Researcher: The target is a PGAP1-like protein from Methylobacterium.

Target sequence: MDDLILEYRLDDLWGYYEDADFRAAARARLRDALAAAASDTVLIAAHSMGGLIAYDVLRAAEADGTPMPRCDLVTLGAPLGLAELKLKLADEHGDLRVPAALAAWTNLMDRQDIATVGDDLAALYTPNAAGVRVRDVPVINAYRRPDGAENRHKSYGYLRTPEFARVVAGFLDAAA

Starting minibinder: MIIETIIKGDLGVARLILLFGSVILIPKSLKKKSDDKISDEEVQKDVNELVDEIEKLDPNGEF

Modeller: Every structure and binding outcome here is a computer prediction, not a measurement.

Researcher: If we make N48Q in the binder's helix, do we lose predicted affinity?

Modeller: Yes, it falls. N48 hydrogen-bonds to the target's R160, and the longer glutamine keeps that bond while also resting against the arginine. These contacts don't explain the drop. The starting design remains the incumbent, our best so far.

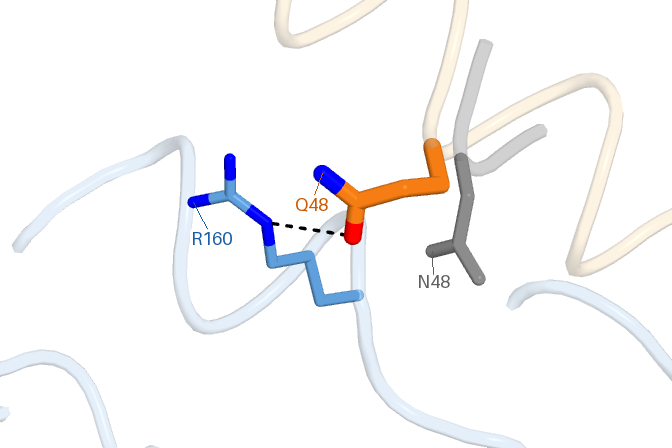
N48Q beside the target's R160, with the old side chain in gray, the new one in orange and target residues in blue. Throughout, dashed lines are the polar contacts of just the one model drawn; some don't hold up in repeat predictions, and the text doesn't count them.

Researcher: Does L11V compromise predicted binding relative to the incumbent?

Modeller: No, it matches it. L11, in a binder loop, lies against the target's L172, which the shorter valine only grazes. That hydrophobic contact seems dispensable. A tie leaves the incumbent in place, so we keep leucine.

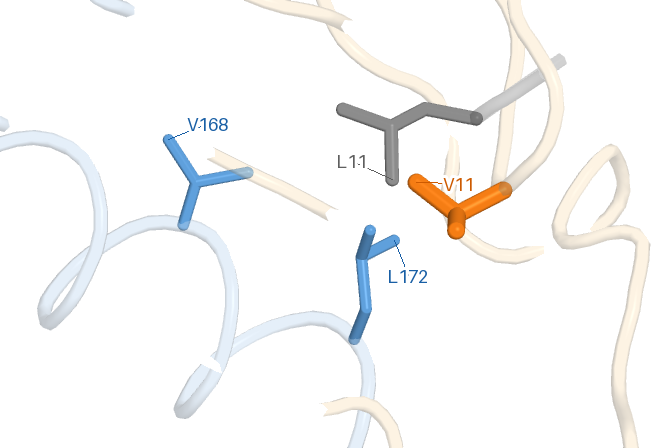
L11V with the target's V168 and L172.

Researcher: What is the expected affinity change for the L25M variant?

Modeller: None to speak of. From the binder's third strand, L25 nestles among the target's L30, L34, V42 and I44. Methionine keeps L34 and V42 and reaches A33 instead of the others. This greasy patch apparently accepts either nonpolar shape.

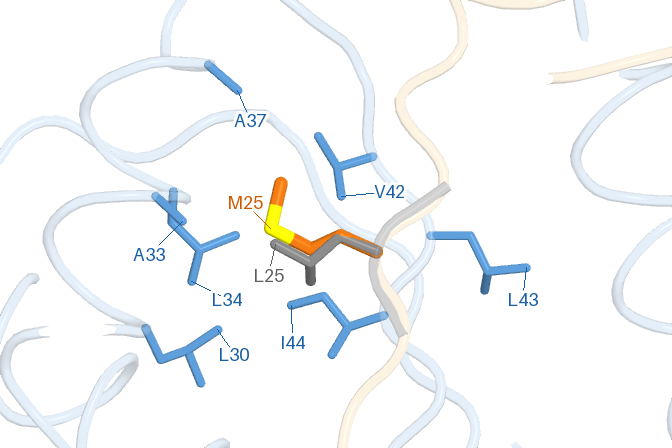
L25M among the target's L30, A33, L34, V42 and I44.

Researcher: If we make V47E, does the model have us losing affinity?

Modeller: Yes, a great deal. V47, on the binder's helix, packs against the target's F164, while glutamate finds no lasting contact. A carboxylate is costly to strip of water, so it probably cannot settle on this hydrophobic face. Valine stays.

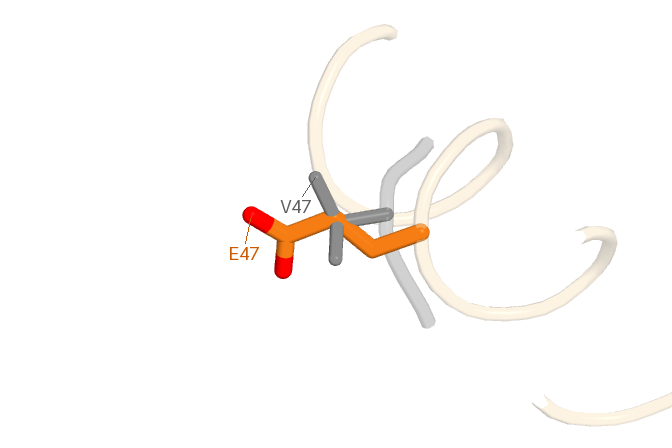
V47E, with the old binder overlaid on the new pose and no target residue near enough to draw.

Researcher: Does I38W weaken modelled binding?

Modeller: No, it comes out level. This binder loop residue touches the target's L172 and hydrogen-bonds through its backbone to D173. Tryptophan preserves both and also leans on D173. There seems to be room for bulk but no reward for it.

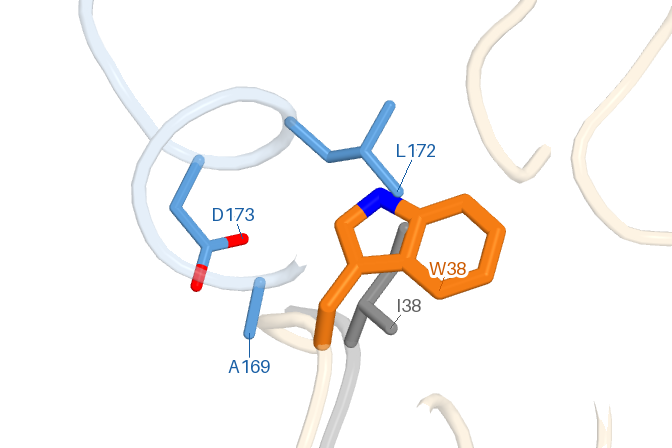
I38W near the target's A169, L172 and D173.

Researcher: What affinity change should we expect from E55Q?

Modeller: Next to none. On the binder's helix, E55 lies against the target's Y156 and forms a salt bridge with R160. Glutamine keeps the packing and offers a neutral hydrogen bond instead. The charge looks optional, perhaps because the binder's D52 also pairs with R160.

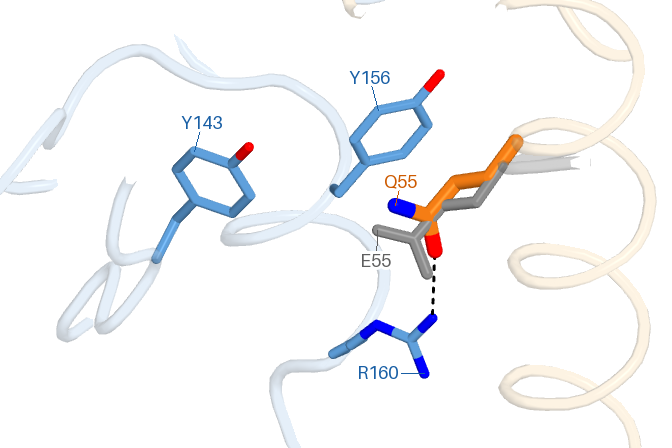
E55Q with the target's Y143, Y156 and R160.

Researcher: If we make Q44N, is any predicted affinity lost?

Modeller: No, it is kept. Both amides sit on the target's A165 from the binder's helix, and the shorter asparagine adds a hydrogen bond to the backbone of the target's R160. It may simply replace a bond to water, bringing no net gain.

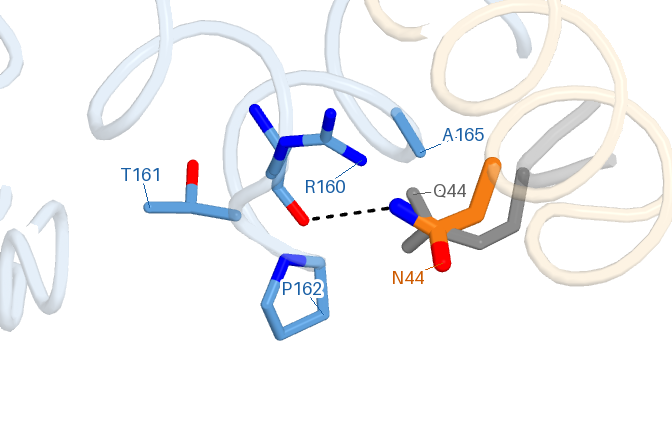
Q44N beside the target's R160, T161, P162 and A165.

Researcher: Does I26G compromise computed binding against the incumbent?

Modeller: Yes, it does. I26, in the binder's third strand, pairs backbone to backbone with the target's strand residue L43 and packs against it too. Glycine holds neither contact, the pose shifts, and the binder's S22 loses its pairing with the target's H47. Isoleucine favors an extended strand, so flexible glycine plausibly loosens the shared sheet. We keep I26.

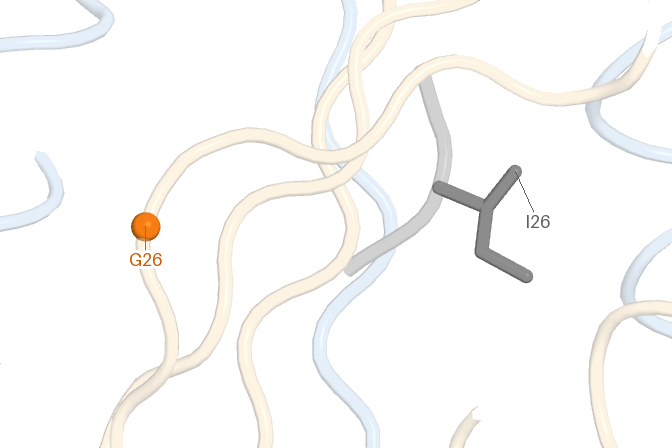
I26G, with the old binder superimposed on the new pose and no target residue within drawing range.

Researcher: What is the expected affinity change for S29D?

Modeller: Nothing appreciable. The binder's loop residue S29 hydrogen-bonds to the target's D40 through backbone and side chain. Aspartate, which shares D40's charge, makes no stable contact, so those bonds seem to contribute little.

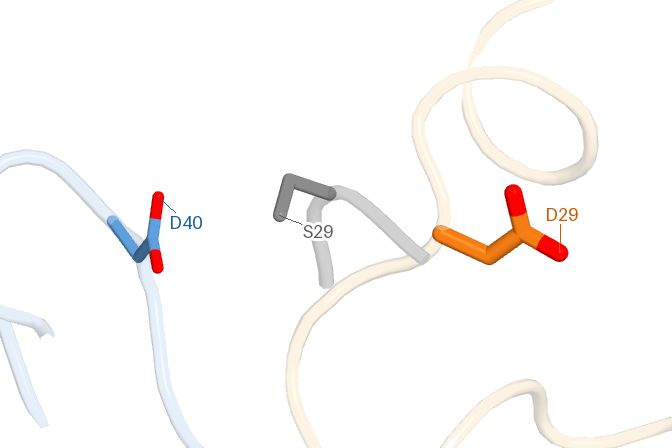
S29D and the target's D40.

Researcher: If we make F20Y, do we give up predicted affinity?

Modeller: No, it holds. F20, in a binder loop, touches the target's D12, G15, Y16, F22 and M49. Tyrosine keeps the ring and stays on Y16, F22 and M49, with no apparent benefit from its hydroxyl.

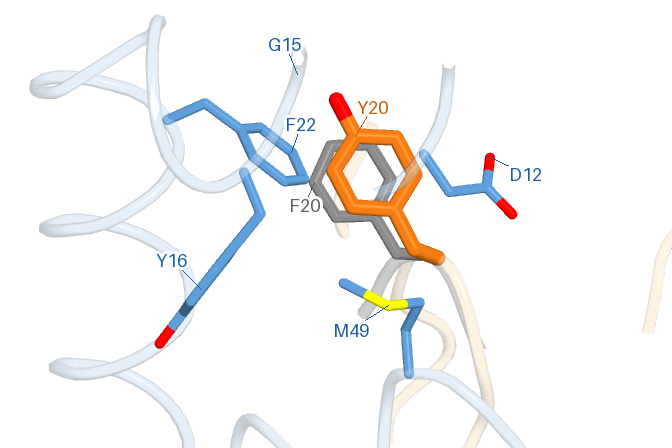
F20Y among the target's D12, G15, Y16, F22 and M49.

Researcher: Does F20G, which removes the ring entirely, compromise modelled binding?

Modeller: No, it matches the incumbent. Glycine merely brushes the target's D12, S48 and M49. For all the surface it covers, the phenylalanine appears to supply little of the hold.

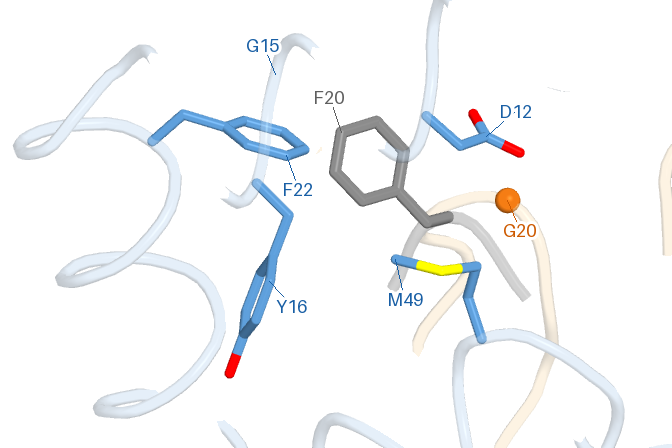
F20G with the target's D12, G15, Y16, F22 and M49.

Researcher: What change in affinity is predicted for K37E?

Modeller: None of note. The binder's loop lysine hardly reaches the target's D173, and glutamate puts a like charge close to it. That could repel, but water may screen the charges.

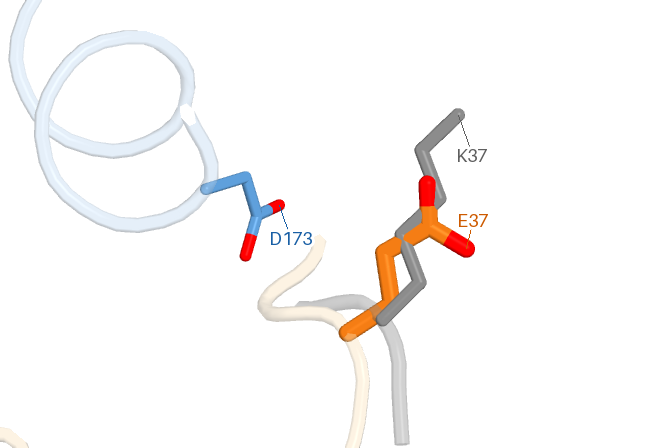
K37E near the target's D173.

Researcher: If we make S29K, does predicted affinity fall?

Modeller: No, it stays about the same. In place of serine's hydrogen bonds, lysine packs on the target's D40, forms a salt bridge with it and hydrogen-bonds to the backbone of the target's S39. With aspartate also tying, charge at this loop position seems to matter little.

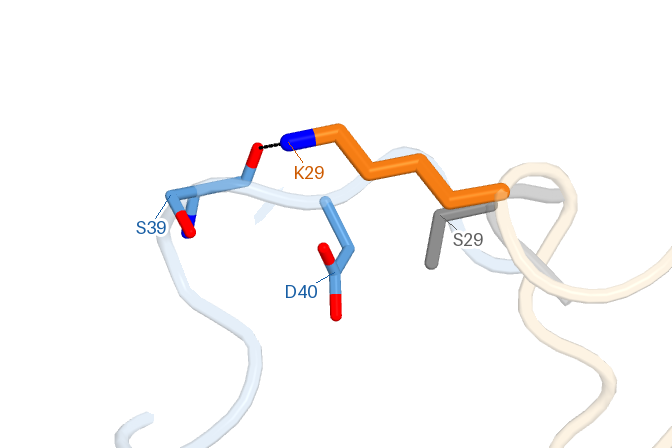
S29K with the target's S39 and D40.

Researcher: Is G61D expected to compromise binding?

Modeller: No, it equals the incumbent. This position, in the binder's tail, hydrogen-bonds to the target's K154 through its backbone, which aspartate does just as glycine does. The new carboxylate forms no salt bridge with that lysine.

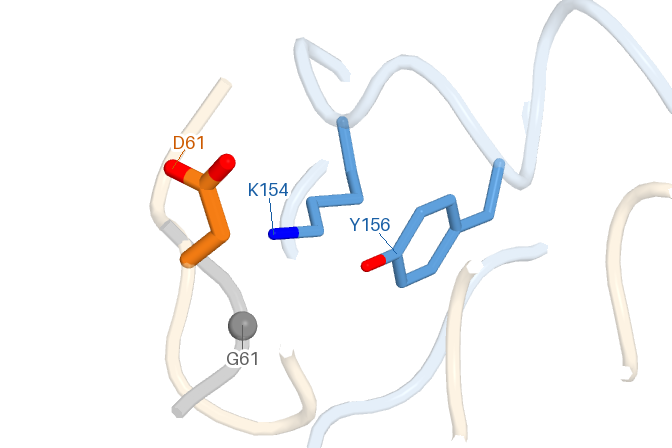
G61D beside the target's K154 and Y156.

Researcher: What is the expected affinity change for V23Y?

Modeller: Essentially none. V23, in the binder's third strand, rests on the target's G50. Tyrosine instead lies against the target's L30 and A46 and hydrogen-bonds to L30's backbone, which looks like an even trade.

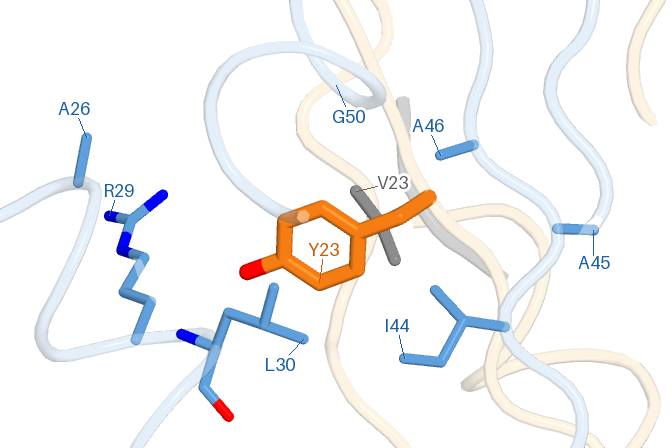
V23Y among the target's L30, A46 and G50.

Researcher: If we make F20N, do we lose affinity in the model?

Modeller: No, it is retained. The small, polar asparagine only skims the target's F22 and M49, where phenylalanine packs. As with glycine, the ring seems not to be missed. The starting design is still the incumbent.

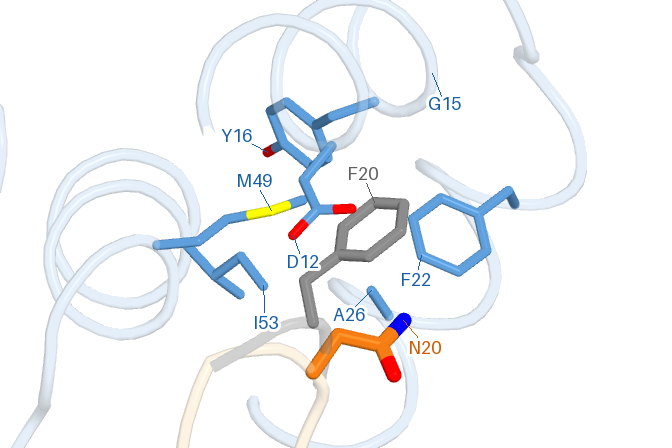
F20N with the target's D12, Y16, F22 and M49.

Researcher: Does P27L compromise predicted binding relative to the incumbent?

Modeller: No, it's an improvement. P27, in the binder's third strand, scarcely touches the target's D40, T41 and V42. Leucine pairs backbone to backbone with the target's L43 and packs against L43 and F171. Proline lacks the amide hydrogen that sheet pairing uses, so the gain probably comes from supplying it along with a hydrophobic side chain.

The pose shifts as well. The target's L43, previously paired with the binder's I26, now pairs with position 27, and the binder's S22 and I24 give up their pairings with the target's H47 and A45. That suggests the strand slides by one residue. The P27L design becomes the incumbent.

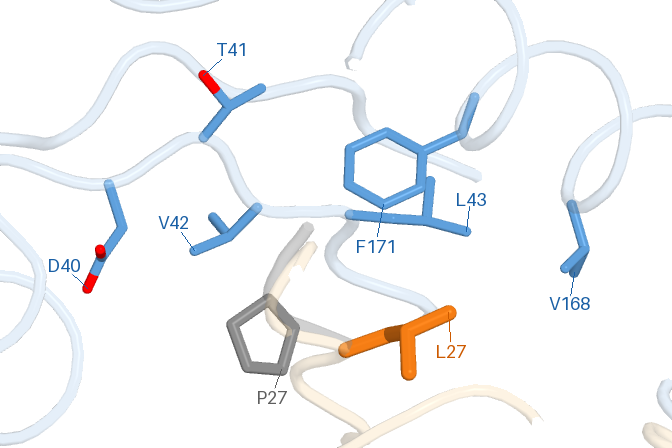
P27L with the target's D40, T41, V42, L43 and F171.

Researcher: What is the expected affinity change for F20K on that incumbent?

Modeller: An increase. In the shifted pose, the binder's F20 packs only on the target's D12, whereas lysine lies against the target's F22. Its charge may suit the acidic surroundings, but no salt bridge appears, so the contacts leave the gain largely unexplained. The other mutations at this position tie in the earlier pose and aren't directly comparable. F20K is carried forward.

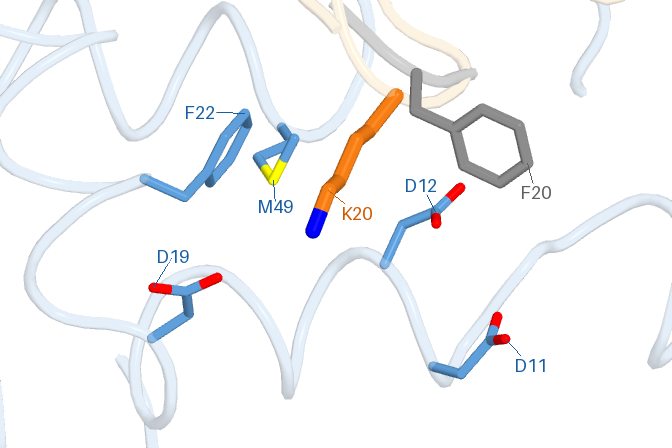
F20K near the target's D11, D12, D19, F22 and M49.

Researcher: Which design is best overall?

Modeller: The one carrying P27L and F20K. It is predicted to bind far better than the start, and the model is confident in its interface.

Final sequence: MIIETIIKGDLGVARLILLKGSVILILKSLKKKSDDKISDEEVQKDVNELVDEIEKLDPNGEF

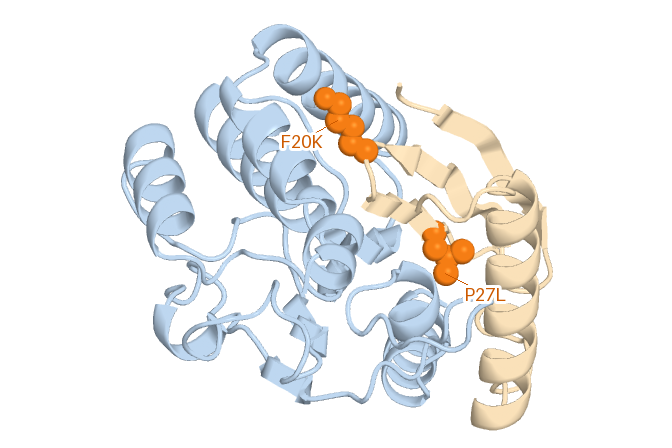
The whole final complex, with the target in pale blue, the binder in pale orange and the side chains that differ from the start as orange spheres.

Researcher: What does this target want from a binder?

Modeller: The predictions favor an unbroken binder strand that extends the target's sheet. In the final design, the binder's V23, L25 and L27 pair with the target's H47, A45 and L43, and L27 also covers F171. Between them, the binder's I24 and I26 face the nonpolar patch around the target's L30. This stretch suits hydrophobic, strand-forming residues, so avoid glycine at 26 and proline at 27.

They also favor a binder helix that lays V43, V47 and V51 on the target's surface around Y156, L159, F164 and V168. Keep position 47 nonpolar, since glutamate there brings the largest predicted loss. At the rim, the binder's D40 pairs with the target's R166, and its D52 and E55 with R160, though a neutral amide serves at 55. Asparagine is preferred over glutamine at 48.

Binder loop positions 11, 29, 37, 38 and 61 tolerate the mutations tried in the starting pose, where extra bulk or a new salt bridge earns nothing. Position 20 needs no aromatic ring, and once L27 is in place, the predictions favor lysine there.